# Shaping a minibinder against the surface of EngB

A proline in a loop of the probable GTP-binding protein EngB offered a binder a rigid, nonpolar ring to lean against and a backbone carbonyl to accept a hydrogen bond. The designs below were variants of a 64-residue minibinder modelled against this site. All structures and binding effects came from computation, not experiment.

Target sequence: MTESPYDDETLEAGRLLFARAATFVMGAAKVEQLPDTSQPEVAFAGRSNVGKSSLINAVVGMKALARASNEPGRTREVNFFNVNGQLHLVDLPGYGWAKASKVTVKKFQNLGRDYLRGRPNLKRAYLLIDARHGLKEVDKEPMDALDVAAVSYQIVLTKADKIKPAELAKVIEATQAGVKKRPAAHPLVLATSSETGFGIAELRAEIMRVCEVTP

Starting binder: VYRRFEEQLEEDAAWLRENGGPDKAEAFREFVRKLRASGVSDQEFEVRARKAYIEFRRRVLERR

Backbone model:
């Protein structure tokens, strides 16, 4: 059994941090509505239907705190959730909407870009990629924006339970190679499954470490 | 908390030394030192130091 890159004490601390119920704080439709910057935060971005809401819910151990939508344009706000009074998890609008108007798509892309440029307390953006597909062309623009804005980001593969372990290892390796020359990309790719819980403890530990909080 | 960010800065400088050479690492350290001395808030210091590292790293990666 391959051991986690975190020791047991760190994994348990992450579990304790997220064991308290997270709460919804607010949704912001404009950058002027963003909450104060007194607490560290991490953000989640990804294509619509990548499993972003499911992953957030798995991280906080709650069934329906973050809500998924299959309809284009349904998540129109930047949603903030507070964990243990110590940090925010930020749910960014999904990208890559095939059915949204150009005006609607541009507005949501602008909000995400403006958030990324304007948050001094953002410690890392987690860019969610479906493990079955790996990096796709539609993911380049978000990564380019993160690199240009000099915002630290890390790839998190979702739905890792949907492919066999040997294939997952290959996707991880290919994804790490795909971001190797991206200046703001964290070199290691995380793999997760909200369905099975795979990788969730490691993601909690990483959020705890990058936010520099303890339970 | 202060101690953890300082550890990150040391890791950043180490990466720059290994991949971009000692001059790049020293330039980054000098930028950080001057930024600290300028009197900015801790939050502004962290933001600007982090962004500076990414920019130094970009230049190293572009040289291949």
């Amino acid at each position: 059994m391959t051991e986690s890159p975190y020791d047991d004490e760190t994994l348990e601390a992450g579990r304790l941090l997220f064991a308290r119920a997270a709460t919804f704080v607010m949704g912001a439709a404009k950058v002027e509505q963003l909450p104060d910057t007194s607490q560290p935060e991490v953000a989640f971005a990804g294509r619509s239907n990548v499993g972003k809401s499911s992953l957030i819910n798995a991280v906080v151990g709650m069934k329906a705190l973050a809500r998924a939508s299959n309809e284009p344009g349904r998540t129109r706000e930047v949603n903030f959730f507070n964990v243990n009074g110590q940090l925010h998890l930020v749910d960014l609008p999904g990208y890559g909407w095939a059915k949204a108007s150009k005006v609607t798509v541009k507005k949501f892309q602008n909000l995400g870009r403006d958030y990324l440029r304007g948050r001094p307390n953002l410690k890392r953006a987690y860019l969610l990629i479906d493990a079955r597909h790996g990096l796709k062309e539609v993911d380049k623009e978000p990564m380019d924006a993160l690199d240009v804005a000099a915002v630290s980001y890390q790839i998190v593969l979702t739905k890792a339970d949907k492919i066999k372990p040997a294939e997952l290892a290959k996707v991880i390796e290919a994804t790490q190679a795909g971001v190797k020359k991206r200046p703001a990309a964290h070199p290691l790719v995380l793999a997760t499954s909200s369905e099975t819980g795979f990788g969730i403890a490691e993601l909690r530990a990483e959020i705890m470490r990058v936010c520099e909080v303890t339970p | 908390v202060y101690r953890r960010f300082e550890e990150q800065l040391e890791e950043d400088a180490a990466w720059l030394r290994e991949n971009g050479g000692p001059d790049k690492a020293e330039a980054f350290r000098e930028f950080v030192r001057k930024l600290r001395a300028s009197g900015v808030s801790d939050q502004e210091f962290e933001v600007r130091a982090r962004k500076a590292y990414i920019e130094f790293r970009r230049r190293v990666l572009e040289r291949r």

The binder's third helix supplied most of the starting interface, while its first helix met target E212. Each mutant was built from and compared with the working design, the best sequence so far.

## The third helix and the loop around target P183

With R4->K and L61->F together, binding was expected to decrease relative to the starting design. Binder R4 had rested against target E212, and binder L61 against target K181 and P183. Lysine kept the charge and phenylalanine the nonpolar character, yet the mutant could not be placed reliably. Neither mutation could be blamed alone.

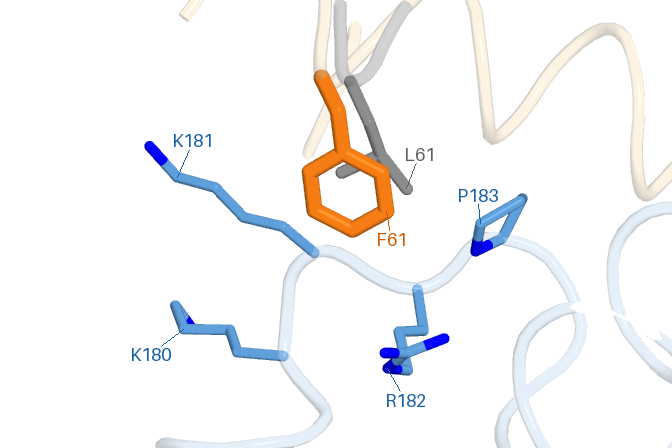
Binder L61->F, with the old side chain in gray, the new one in orange, and target K180, K181, R182 and P183 in blue. Throughout, dashed lines are the polar contacts of just the one model drawn; some don't hold up in repeat predictions, and the text doesn't count them.

The mutant combining R50->W and R57->W was predicted to bind worse. Binder R50 had sat near the like charge of target K123, while binder R57 lay against target P183 and hydrogen-bonded to its backbone. No dependable arrangement emerged for the tryptophans. Any relief of repulsion may have been outweighed by their bulk or the loss of R57.

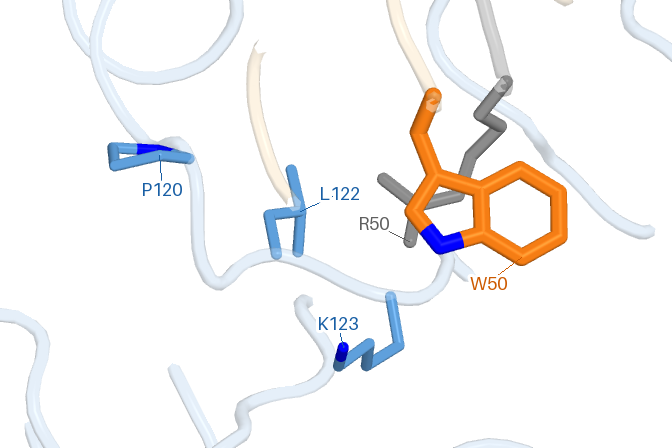
Binder R50->W, overlaid on the earlier pose beside target P120, L122 and K123.

The model suggested that R57->K alone left affinity lower than before. Lysine preserved the positive charge, but its position was uncertain. Charge alone therefore seemed insufficient, and arginine's longer reach and flat guanidinium group probably suited the ring and backbone of target P183 better.

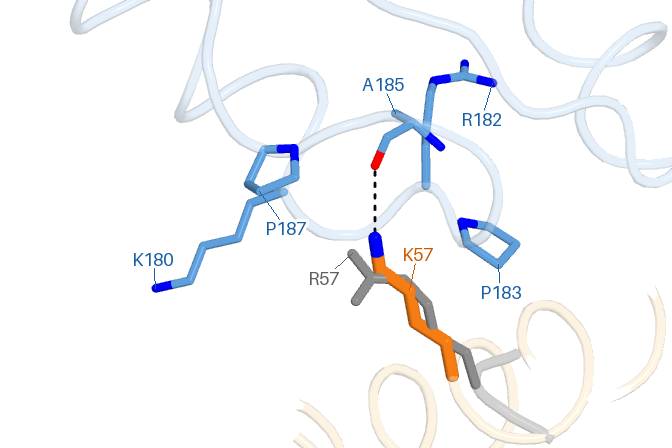
Binder R57->K near target R182, P183 and A185.

I54->Y was thought to leave the binder less able to bind. The isoleucine had nestled among target A150, P183 and A184, a patch of small nonpolar residues. Tyrosine found no convincing placement, perhaps because its long ring and polar tip fitted poorly there.

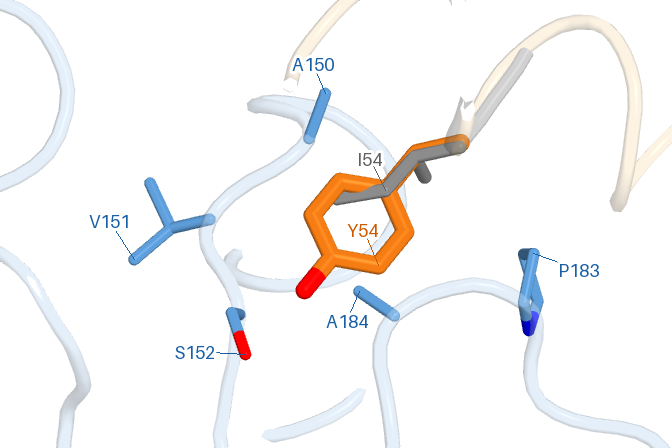
Binder I54->Y, overlaid on the earlier pose among target A150, P183 and A184.

After R58->Y, binding was expected to weaken. The arginine had touched target P183 while donating a hydrogen bond to the backbone of target D147. The new contacts were unresolved, but a stiffer tyrosine might have struggled to do both jobs.

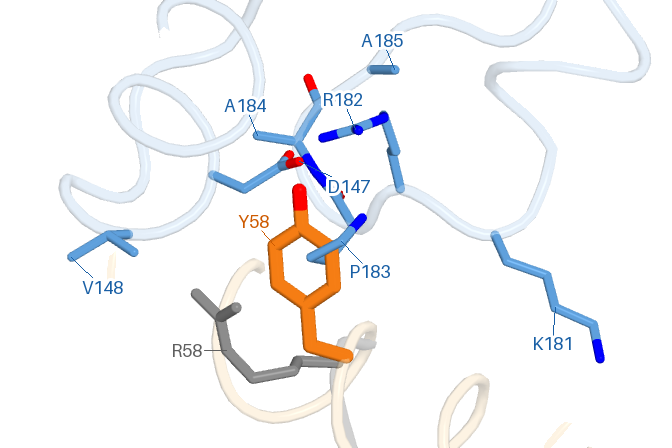
Binder R58->Y, overlaid on the earlier pose near target D147 and P183.

The L61->K mutant bound worse in the prediction. Leucine had provided a nonpolar surface for target K181 and P183. Lysine could not be located with confidence, though it would plausibly have brought an unwelcome positive charge near K181.

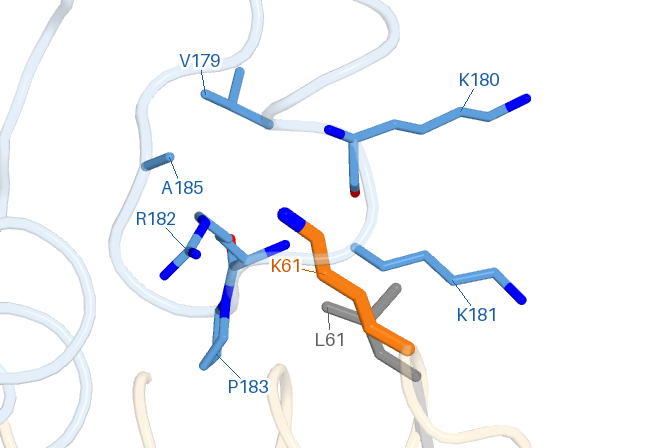
Binder L61->K, overlaid on the earlier pose beside target K181, R182 and P183.

Modelling put affinity lower for R57->G combined with R58->M. Both arginines had touched target P183 and hydrogen-bonded to the target's backbone, and the mutant had no clear binding geometry. Neither replacement offered a side-chain hydrogen-bond donor, and glycine also tends to loosen helices, so several causes were possible.

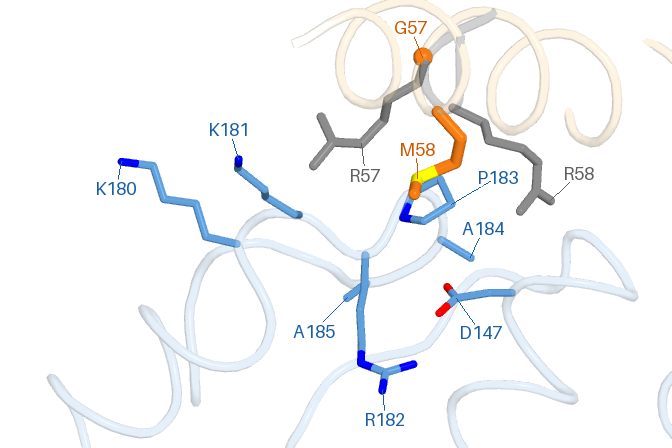
Binder R57->G and R58->M, overlaid on the earlier pose near target D147, P183 and A185.

## The surface around target A150, K123 and P120

K51->D was predicted to make the binder less able to hold its target. The lysine had lain against target A150, whereas the aspartate's position remained uncertain. A short, negative side chain probably offered less packing surface and was a poor partner for nearby backbone carbonyls.

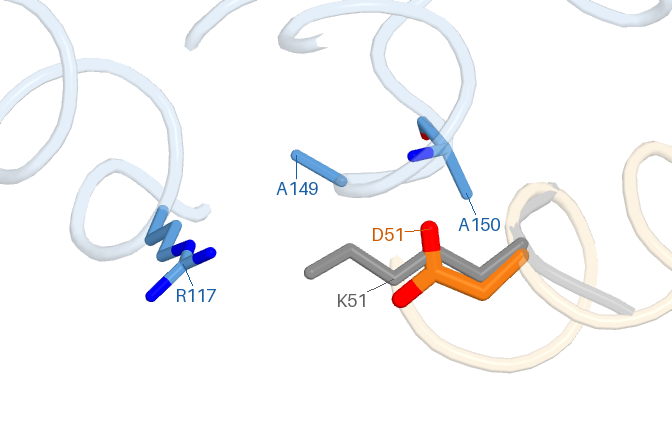
Binder K51->D, overlaid on the earlier pose near target R117, A149 and A150.

Once R4->K was paired with E46->W, binding was expected to fall. Binder R4 had touched target E212, and binder E46 had formed a salt bridge with target K123 despite lying near the negative E212. Tryptophan removed the charge behind both attraction and repulsion. With no trustworthy pose, the mutations' effects could not be separated, and the starting sequence remained the working design.

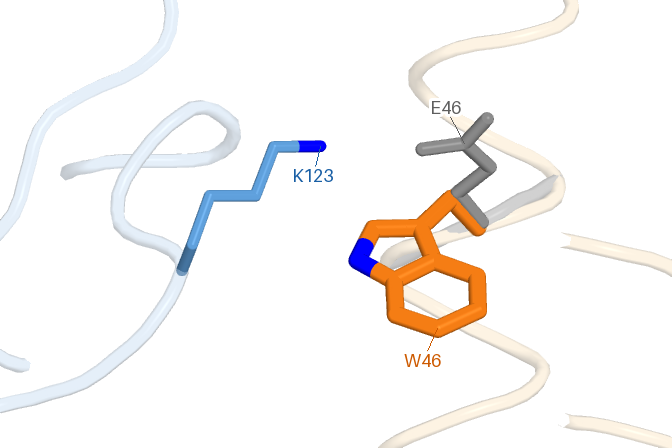
Binder E46->W, overlaid on the earlier pose beside target K123.

The V47->L mutant was predicted to bind better. Like valine, leucine rested against target P120, but it reaches farther and is generally more comfortable in a helix. Binder K51 also gained a hydrogen bond to the backbone of target A149, suggesting a subtle adjustment in how the helix sat. This mutant became the working design.

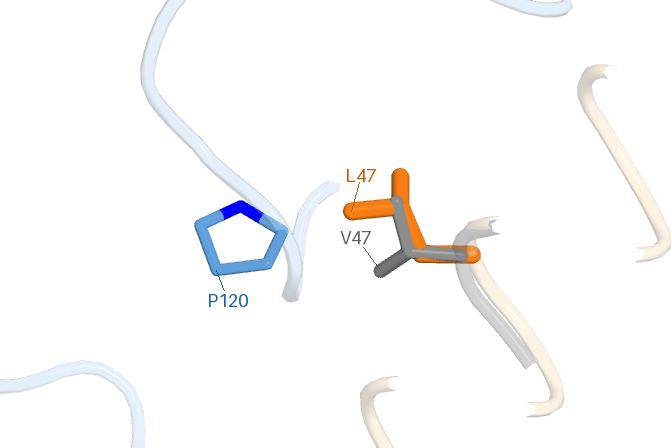
Binder V47->L beside target P120.

## The charged patch at target R209 and E212

The model suggested that R4->E with E46->R left affinity far lower than before. In the working design, binder R4 touched target E212 and the like-charged R209, while binder E46 still paired with target K123 near E212. Swapping the charges could in principle have eased both repulsions, but no reliable complex emerged. Glutamate at position 4 may simply have created another conflict with E212. The pair was set aside.

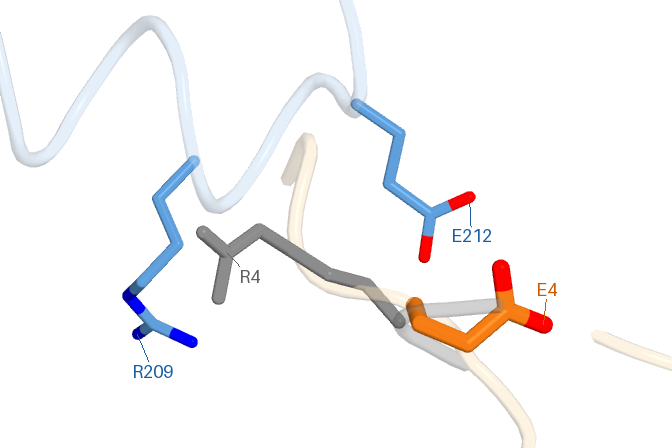
Binder R4->E, overlaid on the earlier pose near target R209 and E212.

R4->F with E46->R was thought to leave the binder far better able to bind. Binder F4 lay across target M208, R209 and E212, without arginine's repulsion from R209. Binder R46 touched E212 and formed a salt bridge with it, replacing the old bridge to target K123. Binder E7 gained a salt bridge to R209, and binder F5 traded its backbone hydrogen bond to E212 for packing. Both mutations entered the working design.

These two mutants differed only at position 4, so phenylalanine versus glutamate explained the gap between them, probably because even charged target residues have carbon stretches that a ring can cover. The separate contribution of R46 remained unknown.

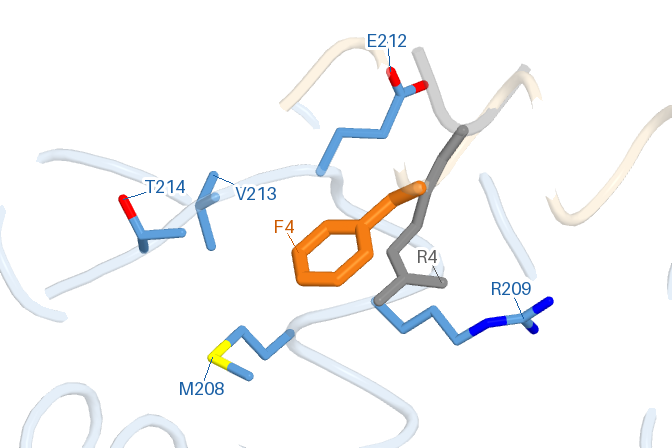
Binder R4->F among target M208, R209, E212 and T214.

## The binder's tail and third helix

With R64->Q, binding was expected to increase over the working design. The binder's terminal arginine had made no consistent contact, and glutamine only grazed target K181. Removing a positive charge near that lysine may have helped, but the contacts did not really explain the gain. Q64 was carried forward.

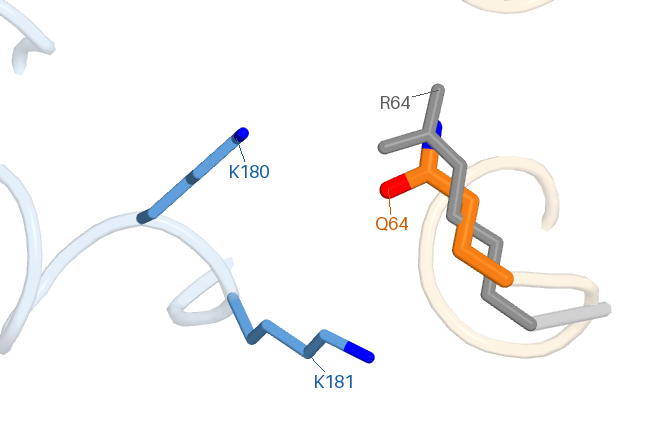
Binder R64->Q near target K180 and K181.

The K51->Y mutant was computed to bind far worse and was not kept. By then, binder K51 hydrogen-bonded to the backbone of target A149 and A150. Tyrosine, like aspartate earlier, could not be positioned reliably. Both results suggested that these carbonyls preferred a flexible, positively charged donor.

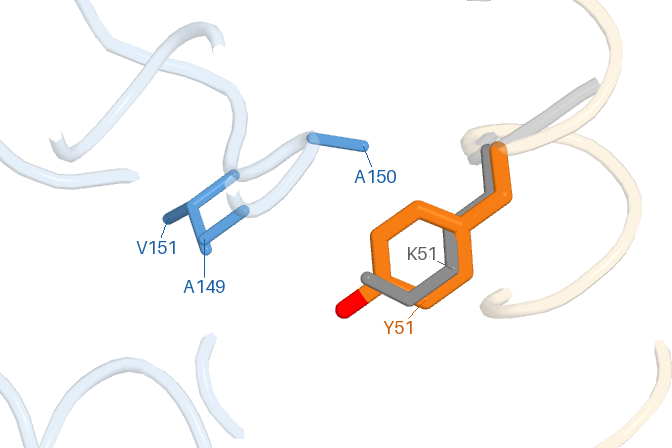
Binder K51->Y, overlaid on the earlier pose beside target A149, A150 and V151.

Applied to the updated working design, I54->Y left modelled affinity far lower. Isoleucine had still been seated among target A150, P183 and A184, and tyrosine again had no clear placement. Changes elsewhere had apparently not made this patch more tolerant of a large ring.

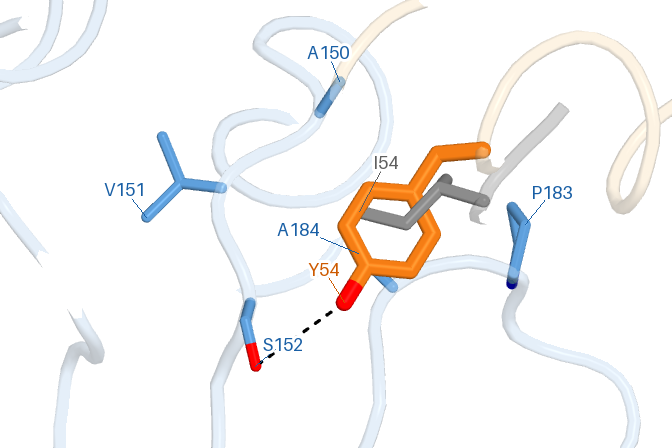
Binder I54->Y among target A150, S152, P183 and A184.

## The whole interface

The best design carried R4->F, E46->R, V47->L and R64->Q, and was predicted to bind far better than the start, with a confidently modelled interface.

Its sequence was: VYRFFEEQLEEDAAWLRENGGPDKAEAFREFVRKLRASGVSDQEFRLRARKAYIEFRRRVLERQ

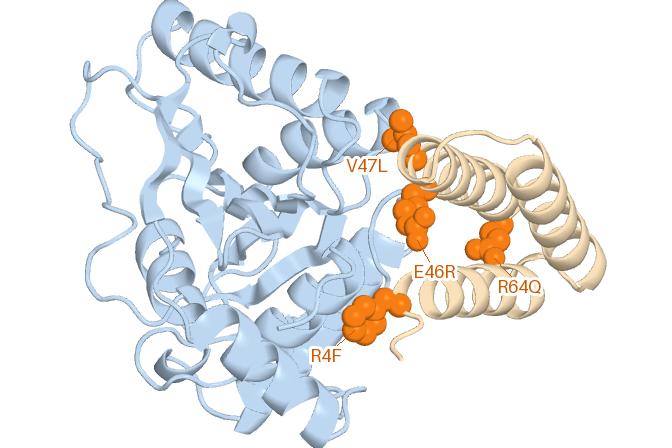
The final complex, with the target in pale blue, the binder in pale orange and side chains differing from the start as orange spheres.

Along the binder's third helix, the predictions favored aliphatic side chains against the target's prolines: L47 at P120, and I54 and L61 around P183. They also favored long, positive donors facing the target's backbone, with binder K51 reaching A149 and A150, R57 reaching P183 and A185, and R58 reaching D147. Binder Q43 hydrogen-bonded to the backbone of target T37 and binder R50 touched target S152, though neither was varied alone.

At the charged patch, the favored combination was an aromatic binder F4 over target M208, R209, E212 and T214, with a positive binder R46 facing E212. The binder's acidic E7 and E11 paired with target R209, and neutral glutamine was preferred to arginine at its tail.

The predictions argued against tyrosine at binder positions 51, 54 and 58, aspartate at 51, lysine at 57 or 61, and glutamate at 4 alongside R46. Overall, they favored nonpolar groups sized to each patch, flanked by side chains able to reach the target's backbone carbonyls and complement its charges.